Interviewer: The target is a DNA-directed RNA polymerase subunit from rosids, possibly a single domain of it.

Target sequence: MFLPHKGDILEGVVHHVYRLGVFLRCGPVKYVFLSARKMPNYRYVVGEKPVFLHDDLARIEKDVVVRFEVLGVRWIERREDITKEFMMLASLQGDMLGPVTGPDGLDL

Starting nanobody: EVQLVESGGGQVETGGSLRLSCQASGSTSSIKAYAWFRQRPGKEREFVATIFEFINFTTYGSSVKGRFTISRDNAKSTVYLQMNSLKPEDTAVYYCYAELKLSVSWGQGTQVTVSS

Backbone model:
Amino acid sequence: MFLPHKGDILEGVVHHVYRLGVFLRCGPVKYVFLSARKMPNYRYVVGEKPVFLHDDLARIEKDVVVRFEVLGVRWIERREDITKEFMMLASLQGDMLGPVTGPDGLDL
Amino acid sequence: EVQLVESGGGQVETGGSLRLSCQASGSTSSIKAYAWFRQRPGKEREFVATIFEFINFTTYGSSVKGRFTISRDNAKSTVYLQMNSLKPEDTAVYYCYAELKLSVSWGQGTQVTVSS
């Protein structure tokens, strides 16, 4: 059973990038919100494929795997139906957090 | 193109409540997220609250969490900020914000003054 709680260190894949933050998928949890305010030393770069760029040139953009700390969990109702959706709130403010190199040949 | 017009600001005593409104016009179906920001005297503009179009998810700045509520009425293209338990520190110009794909839109601001 997947039961995330505050303080867990998890990894997720970015699926939406907004100026105010990104959404990731983490296992069965489709919505993990990482606020831009919780991304120290990143800046938003506008474009058709927007990206958050770190001072050290690390990139957070769609399809990137990101290691994050769980700040909390929420239940939300989906707009299209009556089912509730589980989601997490995330932060990169801890040590060793941010985009990770994939183990399966994502080295370019 | 999106234009935003705030209203509902004014003067209120500590502990009071106000509701701000932000009317959006133009290409409102292009809006991906709404937010409120504020600029307190002598400070830089700071985040207050946001609401995203694609899911019913809201988030808040730490200084207002539990006291302020962002909401929207899509039929009226309007976003609201309900402000309860107001403090003198909430005195600021409040700005409505909309994020589009390649740009952002800001309102001109509405003054909120909280007296002791």

Designer: All structures and binding outcomes here are computed predictions, not measurements.

Interviewer: Numbering sequentially along each chain, round one changes the binder's threonine 59 to isoleucine, in CDR2. What happens?

Designer: It ranks worse, so the parent stays. Thr59 grazes the target's Phe33 and Arg37, while isoleucine rests against Phe33 alone. That closer contact doesn't explain the decline.

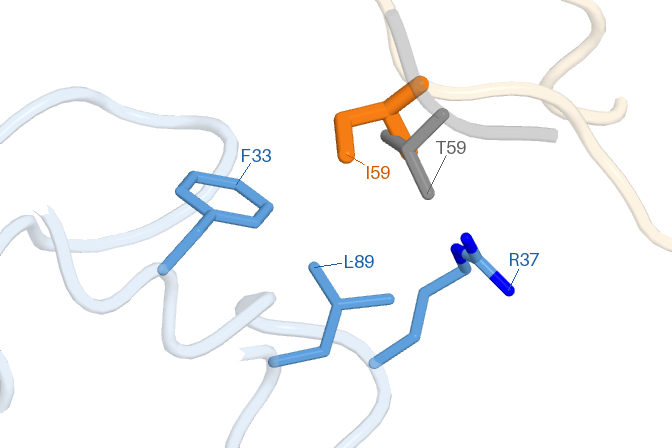
Threonine 59 to isoleucine, with the old side chain gray, the new one orange, and target Phe33, Arg37 and Leu89 blue. These views use one predicted model apiece and draw its polar contacts as dashes; the text follows the consensus of the predictions, so the two can differ.

Interviewer: And isoleucine 55 to valine, also in CDR2?

Designer: Predicted affinity is about the same, and isoleucine stays. The shorter valine keeps the target's Phe23 and Tyr31 but misses Ile76, suggesting that contact matters little.

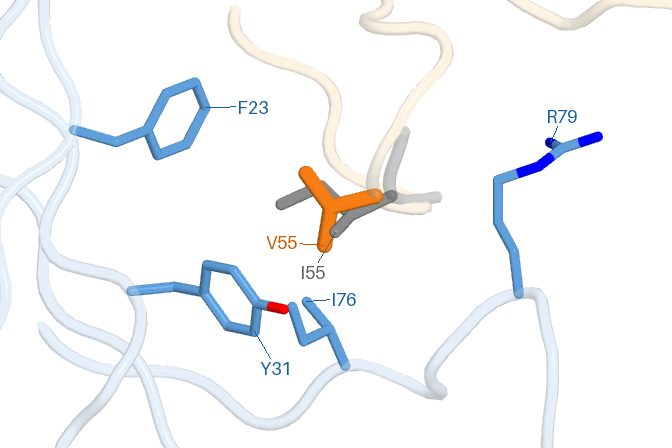
Isoleucine 55 to valine, with target Phe23, Tyr31 and Ile76.

Interviewer: Next door, phenylalanine 54 to leucine?

Designer: This is predicted to bind more tightly and becomes the parent. Leucine retains the target's Tyr18, Phe23 and Tyr31 and adds His16. A smaller, flexible side chain may settle more easily among these rings on the target's strands.

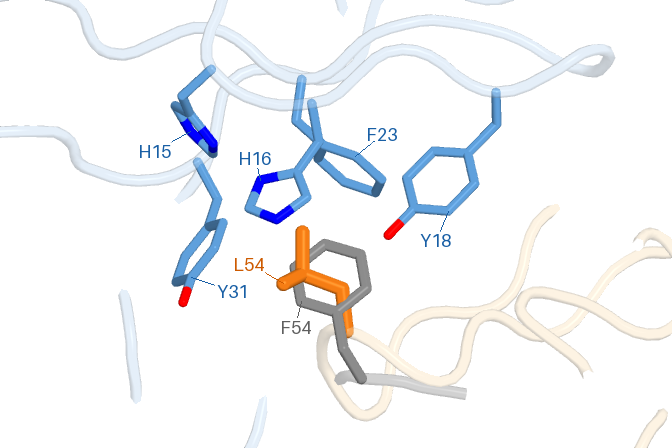
Phenylalanine 54 to leucine, with target His16, Tyr18, Phe23 and Tyr31.

Interviewer: Round four pairs alanine 33 to valine in CDR1 with threonine 50 to glycine in CDR2.

Designer: The pair outperforms the parent in silico, and both carry forward. Valine reaches the target's Tyr18, which alanine does not. Glycine gives up a glancing contact with the target's Leu20, and the binder's framework Phe47 now meets that leucine, perhaps because space opens. Either substitution could be responsible.

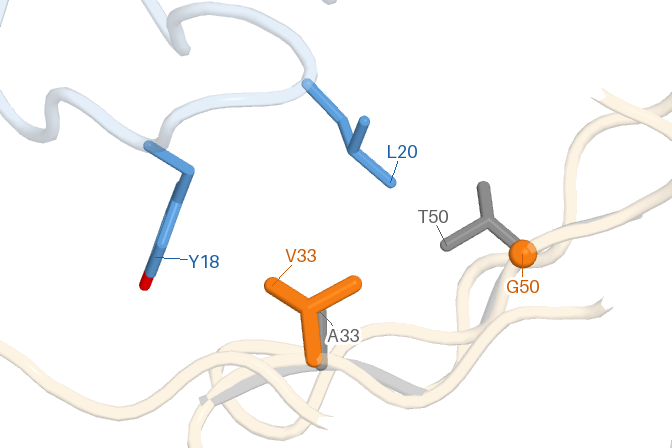
Alanine 33 to valine and threonine 50 to glycine, with target Tyr18 and Leu20.

Interviewer: What about tyrosine 34 to leucine in CDR1, with glutamate 53 to aspartate and asparagine 56 to glycine in CDR2?

Designer: Predicted affinity is higher, and all three are kept. Glu53 only skims the target's Arg79, whereas the shorter aspartate hydrogen-bonds to its Tyr18. Gly56 sheds faint contacts with target Ile76 and Glu77, and position 34 makes no lasting contact either way. Meanwhile, binder Leu54 leaves target Tyr18, and binder Ile55 leaves target Phe23. The new bond may help, but nothing isolates it.

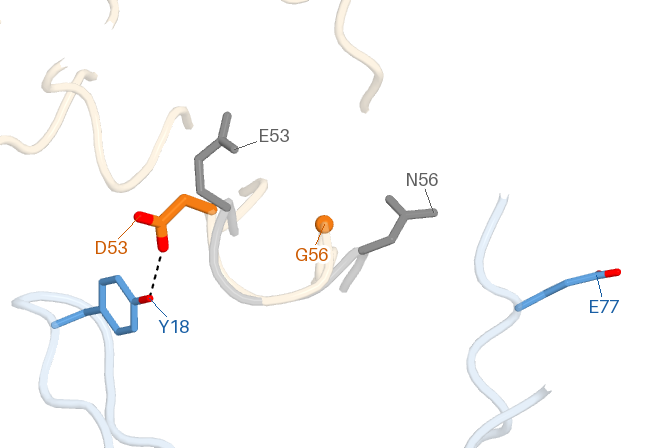
Glutamate 53 to aspartate and asparagine 56 to glycine, with target Tyr18 and Glu77.

Interviewer: Then aspartate 53 to asparagine, leucine 54 to phenylalanine, and leucine 100 to methionine in CDR3?

Designer: That ranks worse and is dropped. Neutral asparagine loses the hydrogen bond to the target's Tyr18, although Phe54 now touches that ring. Position 100 stays clear of the target. The lost bond is one possible cause.

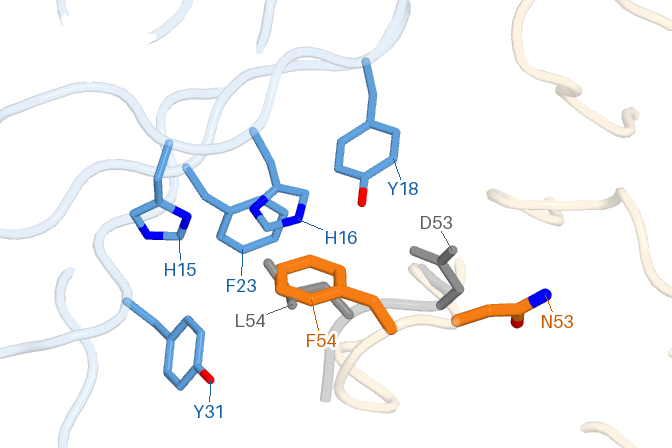
Leucine 54 to phenylalanine and aspartate 53 to asparagine, with target His16, Tyr18, Phe23 and Tyr31.

Interviewer: Leucine 54 to phenylalanine with isoleucine 55 to glycine?

Designer: It is predicted to bind more weakly, so neither is kept. Phe54 adds the target's His15 and a backbone hydrogen bond to Tyr18. Gly55 gains a backbone bond to target Arg78 but leaves Tyr31. The new bonds may not repay that lost hydrophobic cover.

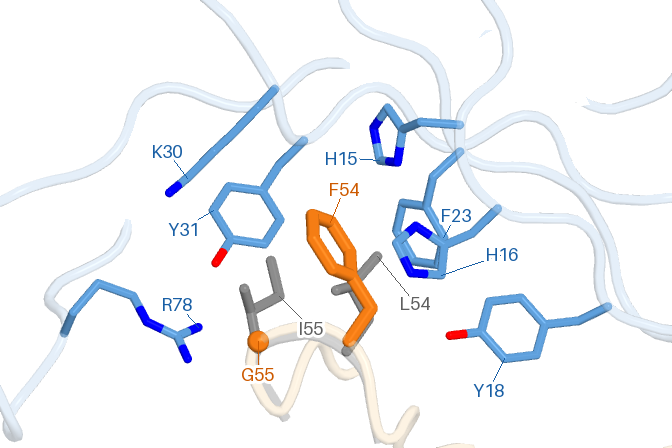
Leucine 54 to phenylalanine and isoleucine 55 to glycine, with target His15, Tyr18, Tyr31 and Arg78.

Interviewer: Round eight combines phenylalanine 52 to leucine in CDR2 with tyrosine 97 to serine in CDR3.

Designer: Predicted affinity is far lower, and the parent stands. Phe52 spans the target's Tyr18, Leu20, Phe23 and Phe33, while leucine keeps only Tyr18 and Phe23. Ser97 and the binder's framework Phe37 also lose target Leu20. Despite new contacts elsewhere, the hydrophobic center seems to loosen.

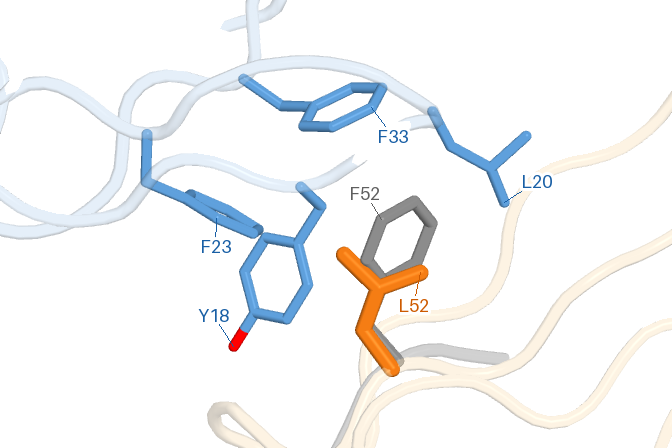
Phenylalanine 52 to leucine, with target Tyr18, Leu20, Phe23 and Phe33.

Interviewer: How do leucine 54 to isoleucine, isoleucine 55 to glycine, and CDR3's leucine 102 to arginine fare?

Designer: They underperform in silico and are discarded. Ile54 keeps leucine's partners, and Arg102 adds the target's Val46 and a salt bridge to Glu48. But Gly55 hardly reaches target Tyr31, and binder Phe37 loses target Leu20. Those losses may outweigh the charge pairing.

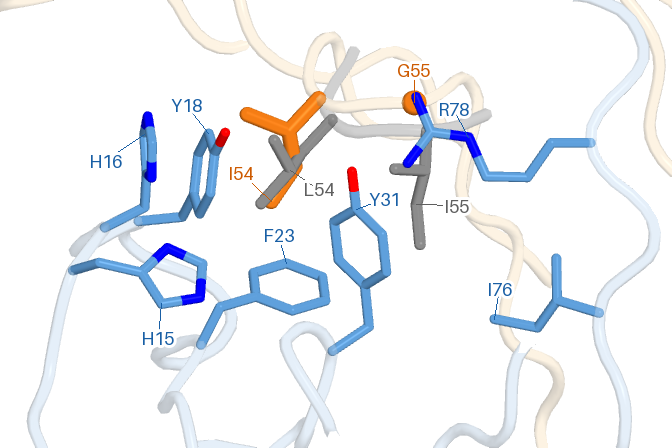
Leucine 54 to isoleucine and isoleucine 55 to glycine, with target His16, Phe23 and Tyr31.

Interviewer: Now threonine 58 to valine in CDR2, with leucine 102 to phenylalanine and serine 103 to asparagine in CDR3?

Designer: This ranks far worse, leaving the parent in place. Position 58 loses its backbone hydrogen bond to the target's Arg74. Phe102 extends from target Gly47 to Val46, and Asn103 brushes Arg19. These modest changes don't explain so large a drop.

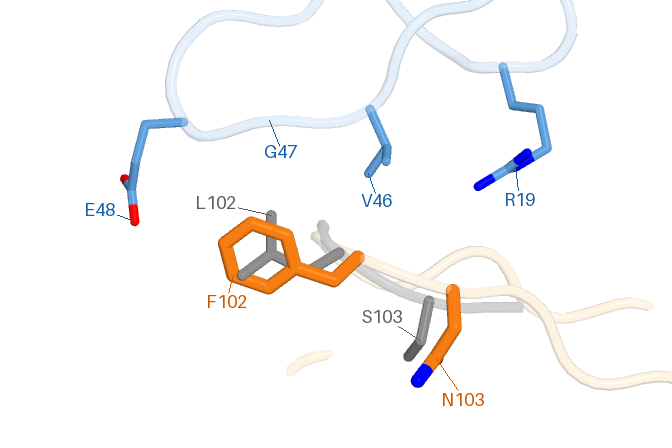
Leucine 102 to phenylalanine and serine 103 to asparagine, with target Arg19, Val46 and Gly47.

Interviewer: And leucine 54 to phenylalanine by itself?

Designer: Predicted affinity is lower, so leucine stays. The ring adds the target's His15 and Tyr18, yet binder Phe37 loses target Leu20. Its bulk may shift how the nanobody sits, which could also contribute in rounds six and seven.

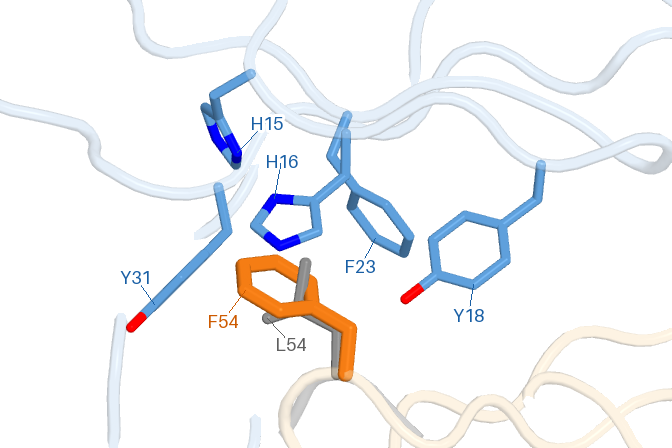
Leucine 54 to phenylalanine, with target His15, His16, Tyr18, Phe23 and Tyr31.

Interviewer: Isoleucine 55 to threonine, plus valine 104 to isoleucine in CDR3?

Designer: The pair ranks worse and isn't retained. Thr55 keeps the target's Tyr31 and adds Arg78, while position 104 still lies against Arg19. A polar side chain may suit Tyr31 less well, but the contacts show no clear cause.

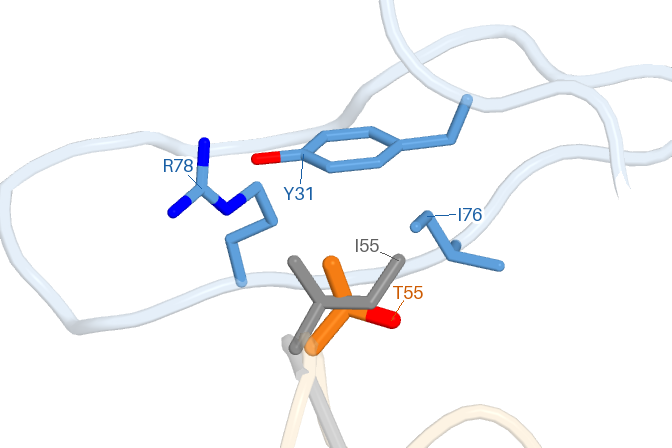
Isoleucine 55 to threonine, with target Tyr31, Ile76 and Arg78.

Interviewer: Threonine 58 to valine with glutamate 99 to tyrosine, in CDR3?

Designer: Binding is predicted to be weaker, and the parent remains. Val58 keeps the backbone bond to the target's Arg74 this time. Tyr99 still touches target Tyr18 and Arg19, but trades glutamate's hydrogen bond to the Arg19 backbone for one to Tyr44. Binder Val104 also loses Arg19, so a looser hold on that loop may be the cost.

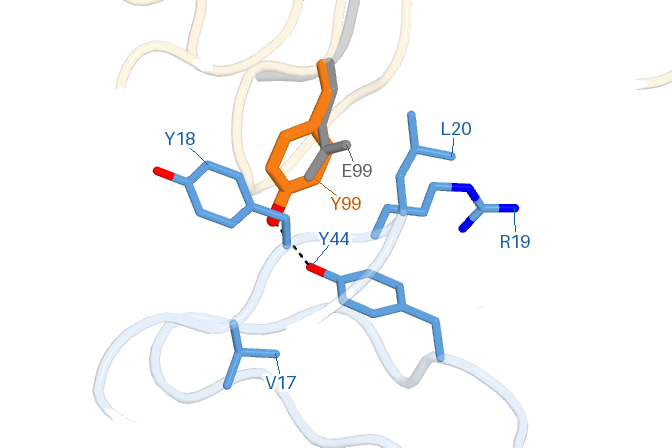
Glutamate 99 to tyrosine, with target Tyr18, Arg19 and Tyr44.

Interviewer: What does phenylalanine 52 to leucine do alone?

Designer: It underperforms in silico by a wide margin, so phenylalanine stays. Leucine holds only the target's Tyr18, losing Leu20, Phe23 and Phe33. Binder Phe37 and Tyr97 also slip off target Leu20, though binder Val33 reaches it. The broad ring appears to seat its neighbors, and losing it could account for round eight.

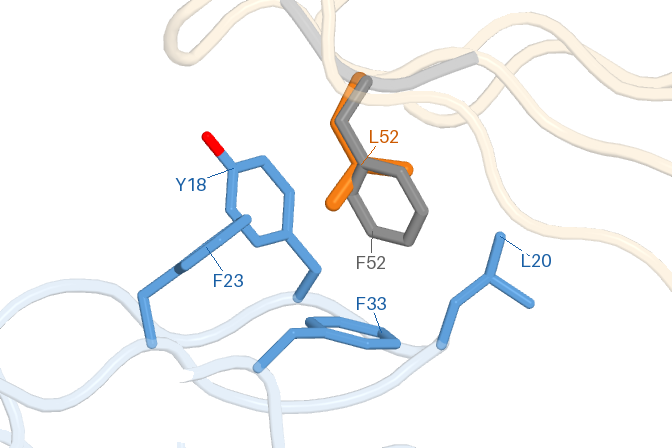
Phenylalanine 52 to leucine, with target Tyr18, Leu20, Phe23 and Phe33.

Interviewer: Lysine 32 to glutamate in CDR1, with aspartate 53 to glutamate and leucine 54 to phenylalanine?

Designer: They rank worse and are set aside. Position 32 touches the target's Tyr18 with either charge, while the longer Glu53 loses the hydrogen bond to it. Phe54 again adds target His15 and Tyr18. Since it ranks worse alone, the others can't be singled out.

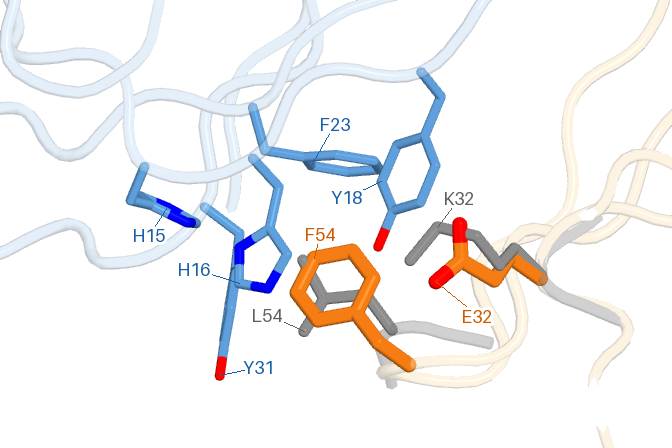
Leucine 54 to phenylalanine and lysine 32 to glutamate, with target His15, His16 and Tyr18.

Interviewer: Phenylalanine 57 to tyrosine, in CDR2?

Designer: Predicted affinity is essentially unchanged, and the parent stays. Tyrosine keeps the target's Phe23, Phe33 and Met87 while losing Arg74 and Leu89. Either aromatic ring seems adequate for this largely greasy patch.

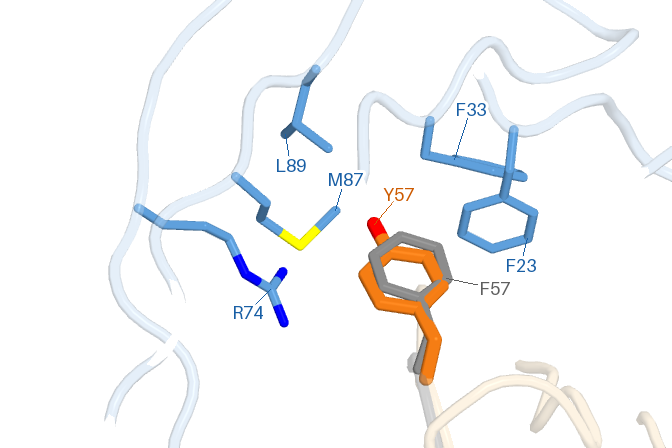
Phenylalanine 57 to tyrosine, with target Phe23, Phe33, Arg74, Met87 and Leu89.

Interviewer: And threonine 58 to glutamine?

Designer: It ranks about level and isn't adopted. The backbone hydrogen bond to the target's Arg74 disappears, so that bond looks dispensable, and its loss is unlikely to explain round ten.

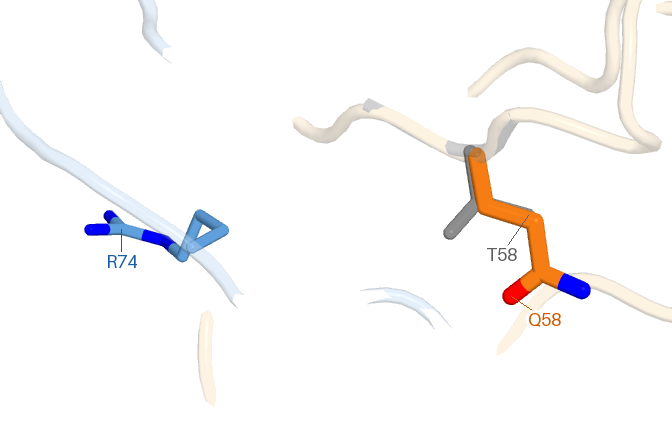
Threonine 58 to glutamine, with target Arg74.

Interviewer: Isoleucine 55 to tyrosine, phenylalanine 57 to leucine and tyrosine 97 to lysine?

Designer: This is predicted to bind more weakly, and none is kept. Tyr55 trades the target's Tyr31 for Arg78. Leu57 keeps target Phe23 but shifts to Tyr31 and Ile76, abandoning Phe33, Arg74, Met87 and Leu89. Lys97 and binder Phe37 lose target Leu20. Any of these losses could matter.

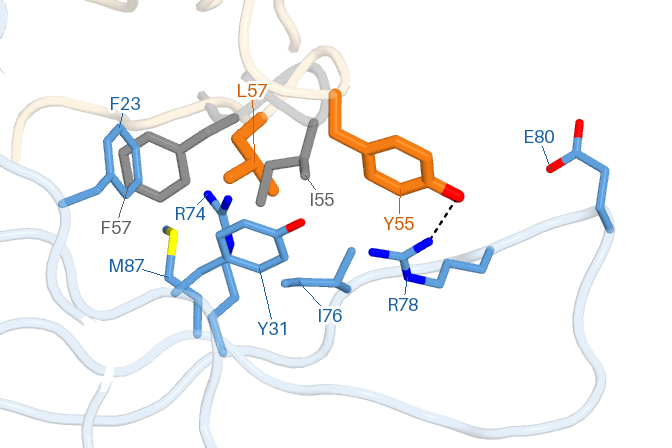
Phenylalanine 57 to leucine and isoleucine 55 to tyrosine, with target Phe23, Tyr31, Ile76, Arg78 and Met87.

Interviewer: Which design comes out best overall?

Designer: The one from round five, carrying Val33, Leu34, Gly50, Asp53, Leu54 and Gly56. It ranks far better than the start, with a confidently predicted interface.

Final sequence: EVQLVESGGGQVETGGSLRLSCQASGSTSSIKVLAWFRQRPGKEREFVAGIFDLIGFTTYGSSVKGRFTISRDNAKSTVYLQMNSLKPEDTAVYYCYAELKLSVSWGQGTQVTVSS

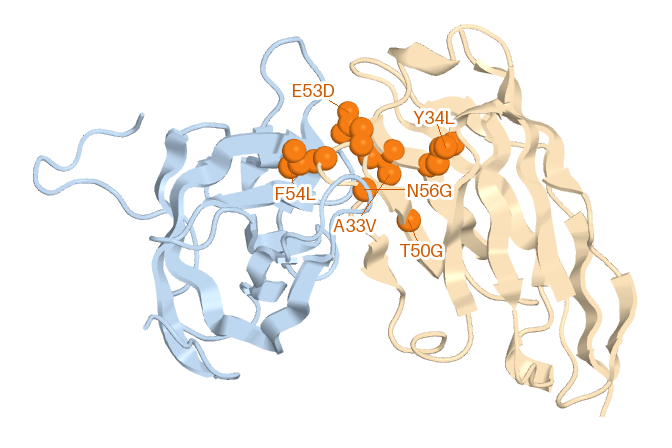
The final complex, target pale blue and binder pale orange, with side chains that differ from the start as orange spheres.

Interviewer: So what does this target want from a binder?

Designer: The predictions favor hydrophobic cover over the target's Tyr18, Leu20, Phe23, Tyr31 and Phe33. On the binder, that means phenylalanine at 52 above all, phenylalanine or tyrosine at 57, leucine at 54, and isoleucine or valine at 55, with Phe37, Phe47 and Tyr97 around target Leu20.

With less certainty, they favor binder Val33 and Asp53 at target Tyr18, and binder Glu99 bonded to the target's Arg19 backbone. The binder's Lys101 pairs with target Glu48, though it is never varied.

They disfavor leucine at binder position 52, phenylalanine at 54 and isoleucine at 59. Combinations that strip the side chain from 55 or the ring from 97 also rank worse, even with new contacts elsewhere.